The starting design is a nanobody (VHH) modelled against a DUF7674 domain-containing protein from Chitinophaga.

Target: MLPDAKVPLLIAHQIPALSGIQQGAVLTKIIGVFSAYTRNAIREGQVPEIRKCLSMAGVLYKNGSKGLKNAIESVFLYSISPFLDSPIKSYLPVSLRQIRHQIILNNALC

Starting nanobody: QVQLQESGGGLVQPGGSLRLSCAASGTTVSSFEMGWYRQAPGKERELVASIIFGIYKSYAESVEGRFTISRDNVKNTLYLQMNSLKPEDTAMYYCRDDLTDSWGQGTQVTVSS

The two are predicted to dock like this:
């Protein structure tokens, strides 16, 4: 299981532009910054970067604490859900596919 | 899909060393979660070592301090350095890309005096 304290370092290692995330920041803020980066990649059509970010989110979810899993569900997936009716949904790793489906169903009922 | 091929297995005496290699090829994004697994005859396949985001390494208790996982991003190759080998390390060793659930064919490691 990934320690929460390592998450900012692991993200910054793969995305140097995010090296400004403070080590002591709460998970929802950390994932919020990562989500914003991912949304920008989607808006700009940067397919390799989109695939990278979705893969990273899957690994964080699979190996993370309950708090990190919650942040991926409630912050990351919710942030990108408006774009999941597009070809980028095919880039979702297995660990996130069932959760994406539930988020889409919840949004449709609301 | 990632294609994985292991190499570097063989017969070695107790206390010896081997380095396993796993060459990754095919059309895929960079994997952020890879690992080495092993399976001895009549036993379940078990995780030996994993590497996440190229830097976060973890090991099974039975191999910690003796085995080292690493990745060469330029060669797209995953390694397992195996030191102080014991007869109980005898198994077929598999490389896995955990994100895509892709496996290699395996390489045999036999530790026998």

Residues are numbered sequentially along each chain, not by an antibody scheme. All structures here are computed, and every shift in binding is a prediction that no experiment has checked.

The nanobody sits against a mostly helical surface. In CDR1, F32 lies on target Q14, K52, S55 and M56, while E33 touches target V59, forms a salt bridge with K62 and hydrogen-bonds to N63. In CDR2, I52 meets target L2 and N63, I55 meets L10 and H13, and Y56 rests on L2 and P3 in the target's N-terminal loop. F53 packs against target L10, Q14, M56, V59 and L60, with a backbone hydrogen bond to Q14. From CDR3, L99 contacts target S55.

Each mutant is built on the best design so far, the parent, and compared with it.

## Mutant 1: G54→Y

G54→Y, in CDR2, is predicted to weaken binding. The glycine only grazes target Q14, whereas tyrosine packs against it, so the contacts don't explain the loss. Perhaps the loop needs a backbone conformation that comes easily to glycine.

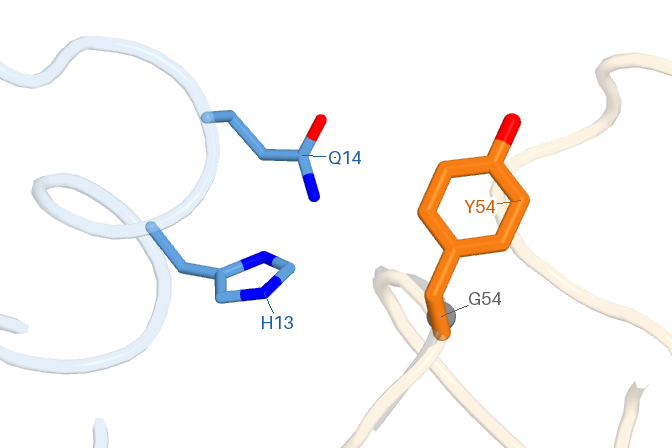
G54→Y beside target H13 and Q14, with the old side chain gray, the new one orange and target residues blue, as in all the close-ups. In every panel, a dashed line is a polar contact in that particular model; the discussion ignores those that don't recur across predictions.

## Mutant 2: Y56→V

With Y56→V, computed binding goes down sharply. The tyrosine lies on target L2 and P3, but the valine mutant cannot be placed with confidence. A short, branched side chain probably cannot replace the ring's broad surface.

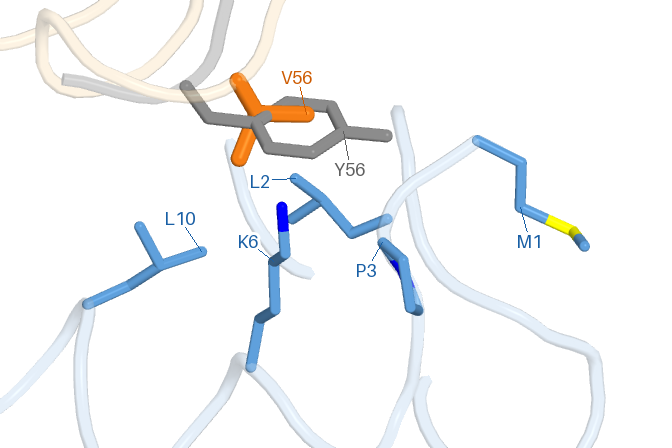
Y56→V with target M1, L2, P3, K6 and L10.

## Mutant 3: I55→P

I55→P ranks lower than the parent. Isoleucine contacts target L10 and H13; with proline, there is no reliable model of the complex. Proline has less reach and constrains the backbone, and either could unsettle CDR2.

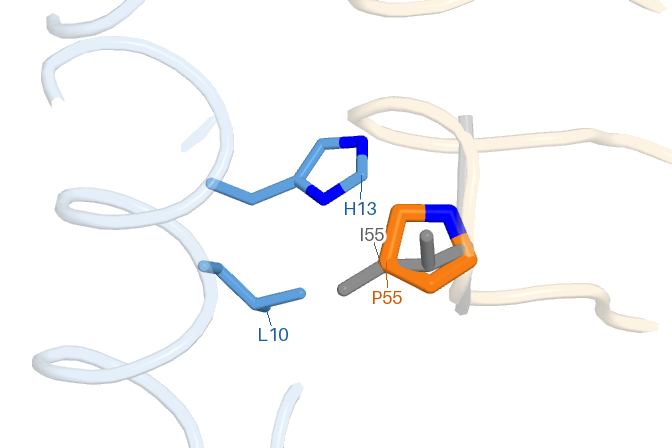
I55→P with target L10 and H13.

## Mutant 4: Y56→R

Y56→R comes out far behind in the prediction, with an uncertain binding position. Arginine has ample length, but it is flexible and charged. Together with the valine result, this suggests that target L2 and P3 prefer a flat, largely nonpolar partner.

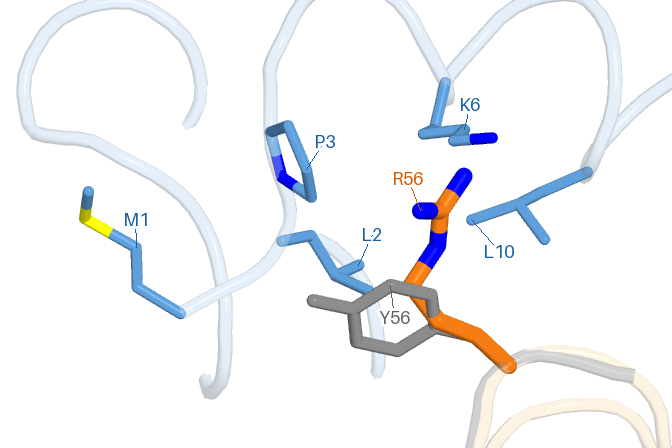
Y56→R laid onto the parent's pose, with target M1, L2, P3, K6 and L10.

## Mutant 5: F53→Y

F53→Y is predicted to weaken binding greatly, and no dependable pose emerges. Tyrosine adds only a hydroxyl, but the phenylalanine sits among target L10, M56, V59 and L60. That hydrophobic pocket may offer neither room nor a hydrogen-bonding partner for it.

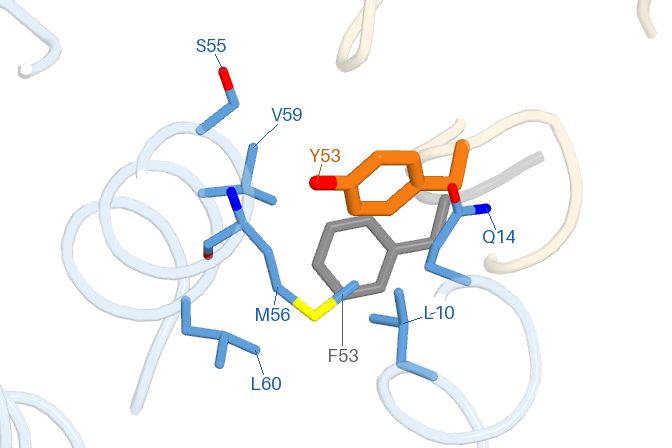
F53→Y with target L10, Q14, S55, M56, V59 and L60.

## Mutant 6: F32→S/L99→K

Computed binding is essentially unchanged by F32→S/L99→K. Serine gives up the ring's packing and just brushes target S55, while lysine contacts S55 as leucine did. Elsewhere, binder S30 gains a backbone hydrogen bond to target Q14, binder I52 reaches target V59, and binder D98 forms a salt bridge with target K62. These gains may offset the lost ring, though the two substitutions cannot be separated. The starting design remains the parent.

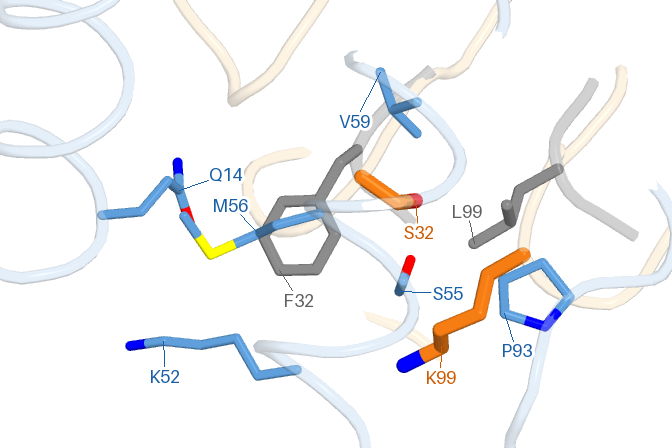
F32→S/L99→K with target Q14, K52, S55, M56, V59 and P93.

## Mutant 7: I55→L

I55→L is predicted to strengthen binding. Leucine keeps the contacts with target L10 and H13 and adds L9. It has the same volume as isoleucine but branches farther from the backbone, which seems to spread it better over this helix. This mutant becomes the parent.

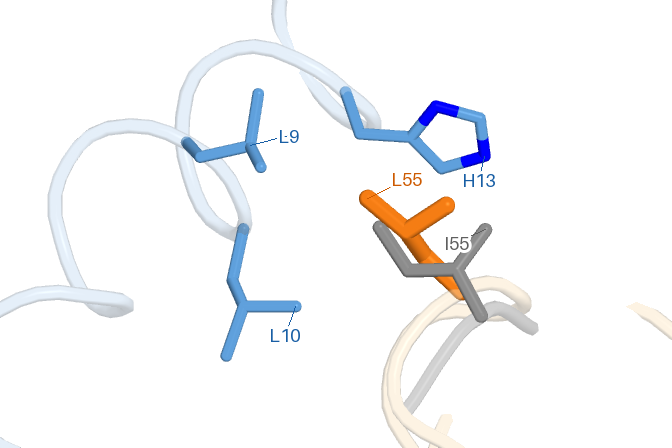
I55→L with target L9, L10 and H13.

## Mutant 8: I52→L

For I52→L, computed binding goes down. Isoleucine touches both target L2 and N63, while leucine retains only N63. The same isomer swap thus costs a hydrophobic contact here, suggesting that shape matters as much as greasiness.

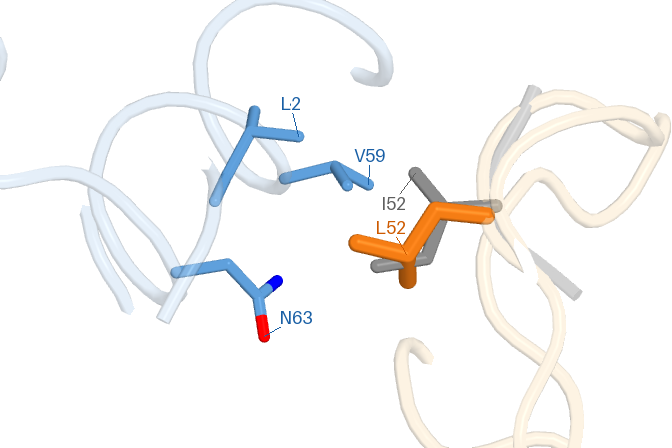
I52→L with target L2, V59 and N63.

## Mutant 9: F53→M/L55→T

F53→M/L55→T comes out behind in the prediction. Methionine keeps the pocket contacts and the backbone hydrogen bond to target Q14, but no longer packs on Q14. Threonine holds target H13 and loses L9 and L10. Binder D98 gains a salt bridge with target K62, apparently too little to make up for the thinner packing. Either substitution, or both, could be responsible.

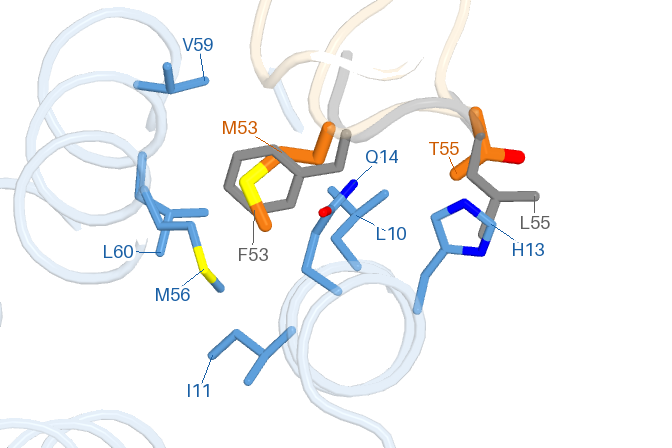
F53→M/L55→T with target L10, I11, H13, Q14, M56, V59 and L60.

## Mutant 10: L99→E

L99→E ranks higher. In the current parent, this CDR3 leucine lies against target S55 and V59. Glutamate still packs on V59 and now hydrogen-bonds to S55, so it plausibly suits this partly polar spot by pairing a short aliphatic stem with a hydrogen-bond acceptor. E99 is carried forward alongside L55.

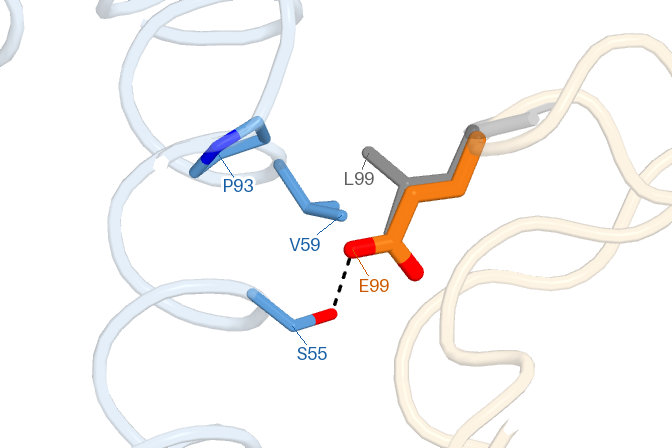
L99→E with target S55, V59 and P93.

## Mutant 11: F32→Y

F32→Y ranks about level with the parent and is not kept. Both rings lie on target Q14, K52, S55 and M56. This more polar patch seems to accommodate a hydroxyl without rewarding it.

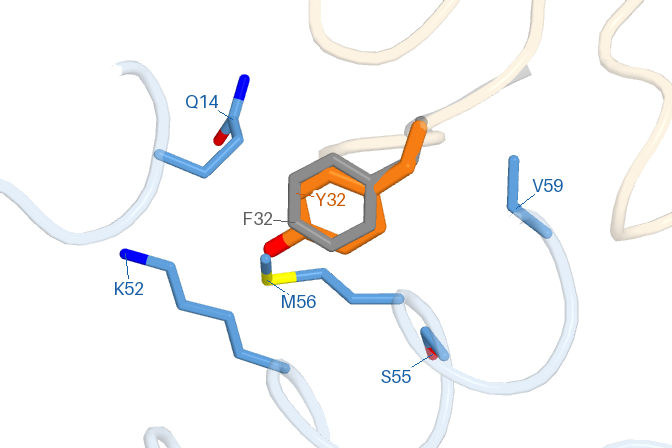
F32→Y with target Q14, K52, S55, M56 and V59.

## Mutant 12: F53→V

Computed binding goes down steeply with F53→V, and the placement of the nanobody becomes uncertain. Valine is hydrophobic, but probably too short to fill the space that phenylalanine occupies between target L10 and the helix carrying M56, V59 and L60.

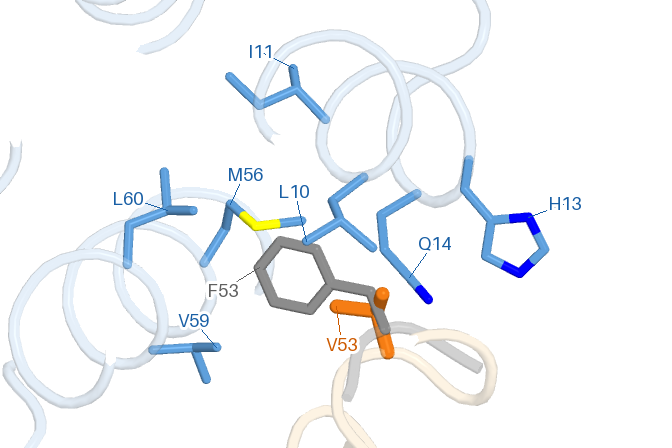
F53→V with target L10, I11, H13, Q14, M56, V59 and L60.

## Mutant 13: Y56→V

Y56→V, now on the parent carrying L55 and E99, ranks far lower. This time there is a pose to inspect: tyrosine covers target L2, P3 and L10, whereas valine keeps L2 and L10 but misses P3. Aromatic rings pack well on proline, and losing that pairing likely contributes to the drop.

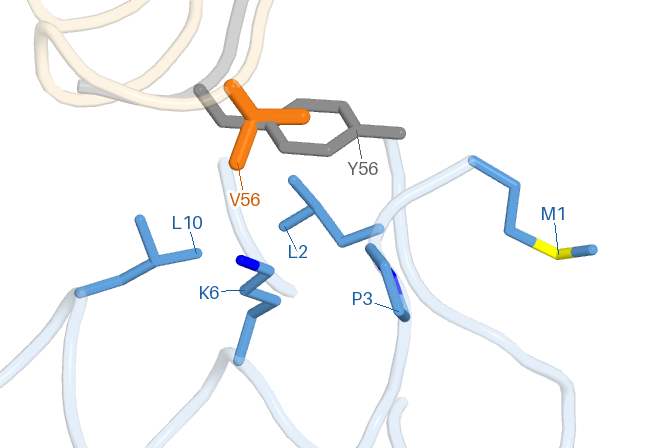
Y56→V with target M1, L2, P3, K6 and L10.

## Mutant 14: I52→H

I52→H is predicted to weaken binding. Histidine keeps the contact with target L2 and turns the packing on N63 into a hydrogen bond, so the contacts alone give no clear reason. Since leucine also fell short, isoleucine's particular shape may be what fits here.

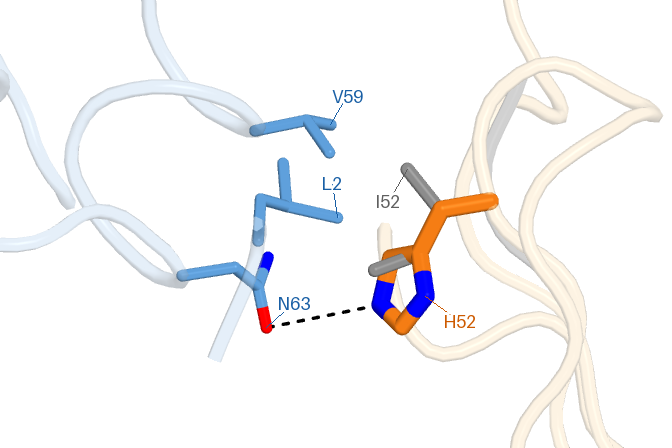
I52→H with target L2, V59 and N63.

## Mutant 15: F32→L/D98→E

F32→L/D98→E comes out ahead in the prediction. Leucine keeps target Q14, S55 and M56 but lets go of K52, and the CDR3 glutamate, like the aspartate before it, makes only glancing contact with target K62. The contacts do not account for the gain, and neither substitution can be credited alone. Both pass into the new parent.

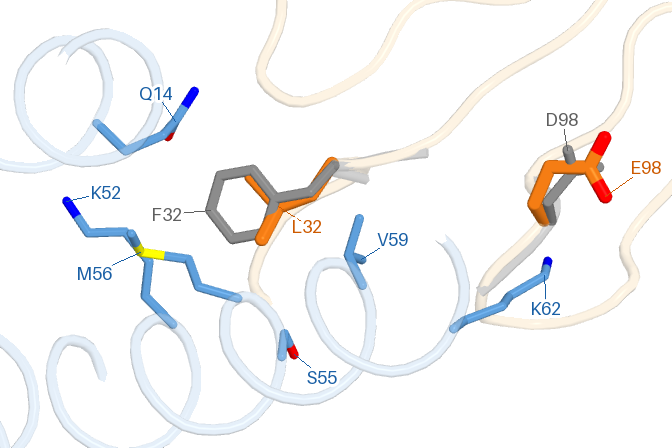
F32→L/D98→E with target Q14, K52, S55, M56, V59 and K62.

## Mutant 16: F53→Y

On this parent, F53→Y sends computed binding far down. The tyrosine loses the pocket contacts and the backbone hydrogen bond to target Q14, and instead packs on and hydrogen-bonds to target H13.

Its neighbors shift too. Binder L32 and I52 gain contact with target V59, but E33 loses it, I52 leaves target L2, and L55 leaves target L9. Binder R96 also comes close to the like charge of target K62. The pocket appears to reject the hydroxyl, disturbing the wider interface.

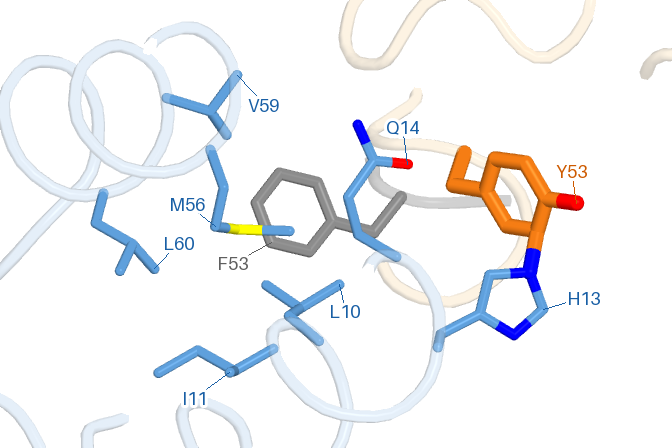
F53→Y with target L10, I11, H13, Q14, M56, V59 and L60.

## Mutant 17: E33→M/E98→D

E33→M/E98→D ranks lower. Methionine merely packs on target N63, giving up the glutamate's hydrogen bond there, its salt bridge with K62 and its contact with V59. The restored binder D98 picks up a salt bridge with target K62, while binder E99 loses V59. Dismantling the E33 network is a plausible cause, but the reversion at binder position 98 may also contribute.

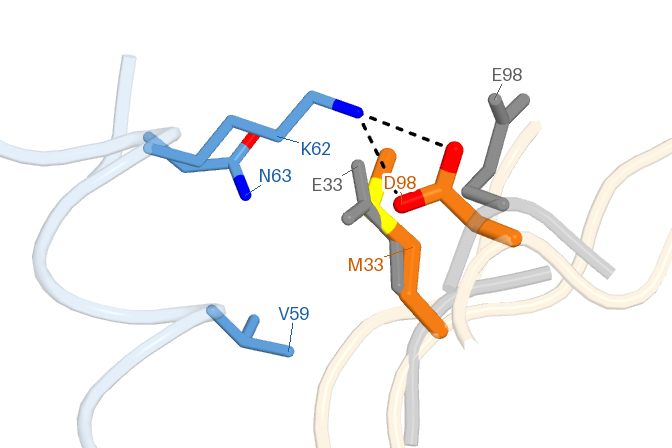
E33→M/E98→D with target V59, K62 and N63.

## Mutant 18: L32→M

L32→M makes no real difference to computed binding. Methionine keeps target Q14, S55 and M56 and adds V59, which binder I52 now touches too. The extra contacts bring no evident benefit, and leucine stays.

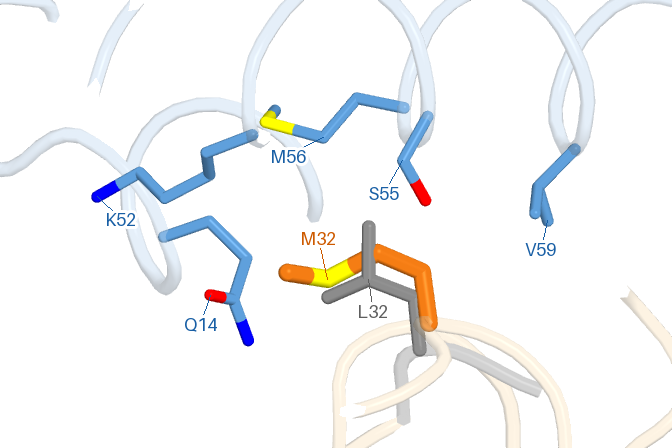
L32→M with target Q14, K52, S55, M56 and V59.

## The final design

The best design overall is mutant 15, which carries F32→L/I55→L/D98→E/L99→E and ranks far higher than the start in the prediction.

Final nanobody: QVQLQESGGGLVQPGGSLRLSCAASGTTVSSLEMGWYRQAPGKERELVASIIFGLYKSYAESVEGRFTISRDNVKNTLYLQMNSLKPEDTAMYYCRDEETDSWGQGTQVTVSS

Its interface is modelled with confidence. F53 remains in its pocket, binder V29 rests on target R51, and binder Y56 hydrogen-bonds to the backbone of target M1 as well as covering L2, P3 and L10.

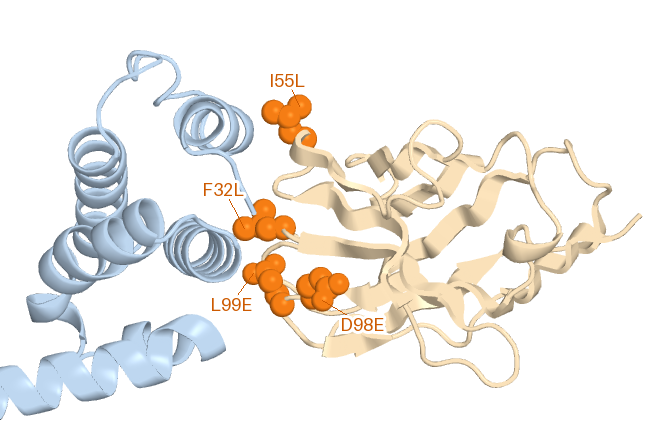
The whole final complex, with the target pale blue, the binder pale orange and the side chains that differ from the start as orange spheres.

## What this target wants

The predictions favor an interface built around two aromatic residues in CDR2. Binder position 53 calls for phenylalanine, filling the pocket of target L10, M56, V59 and L60, and position 56 for tyrosine, spread over target L2 and P3. Around them, the models prefer isoleucine at binder 52, glycine at 54, and leucine at 55 to reach target L9, L10 and H13.

On the polar side, they favor glutamate at binder 33, facing target K62 and N63, and at 99, hydrogen-bonding to target S55. Binder position 32 is permissive, with tyrosine matching phenylalanine and methionine matching leucine. Leucine there and glutamate at 98 are supported only as a pair.

The predictions argue most strongly against a hydroxyl or a short side chain at binder 53, and against valine or arginine at 56. Proline at 55, tyrosine at 54, and leucine or histidine at 52 are also best avoided. An added contact is no guarantee of better computed binding, particularly if the packing of CDR2 is disturbed to make it.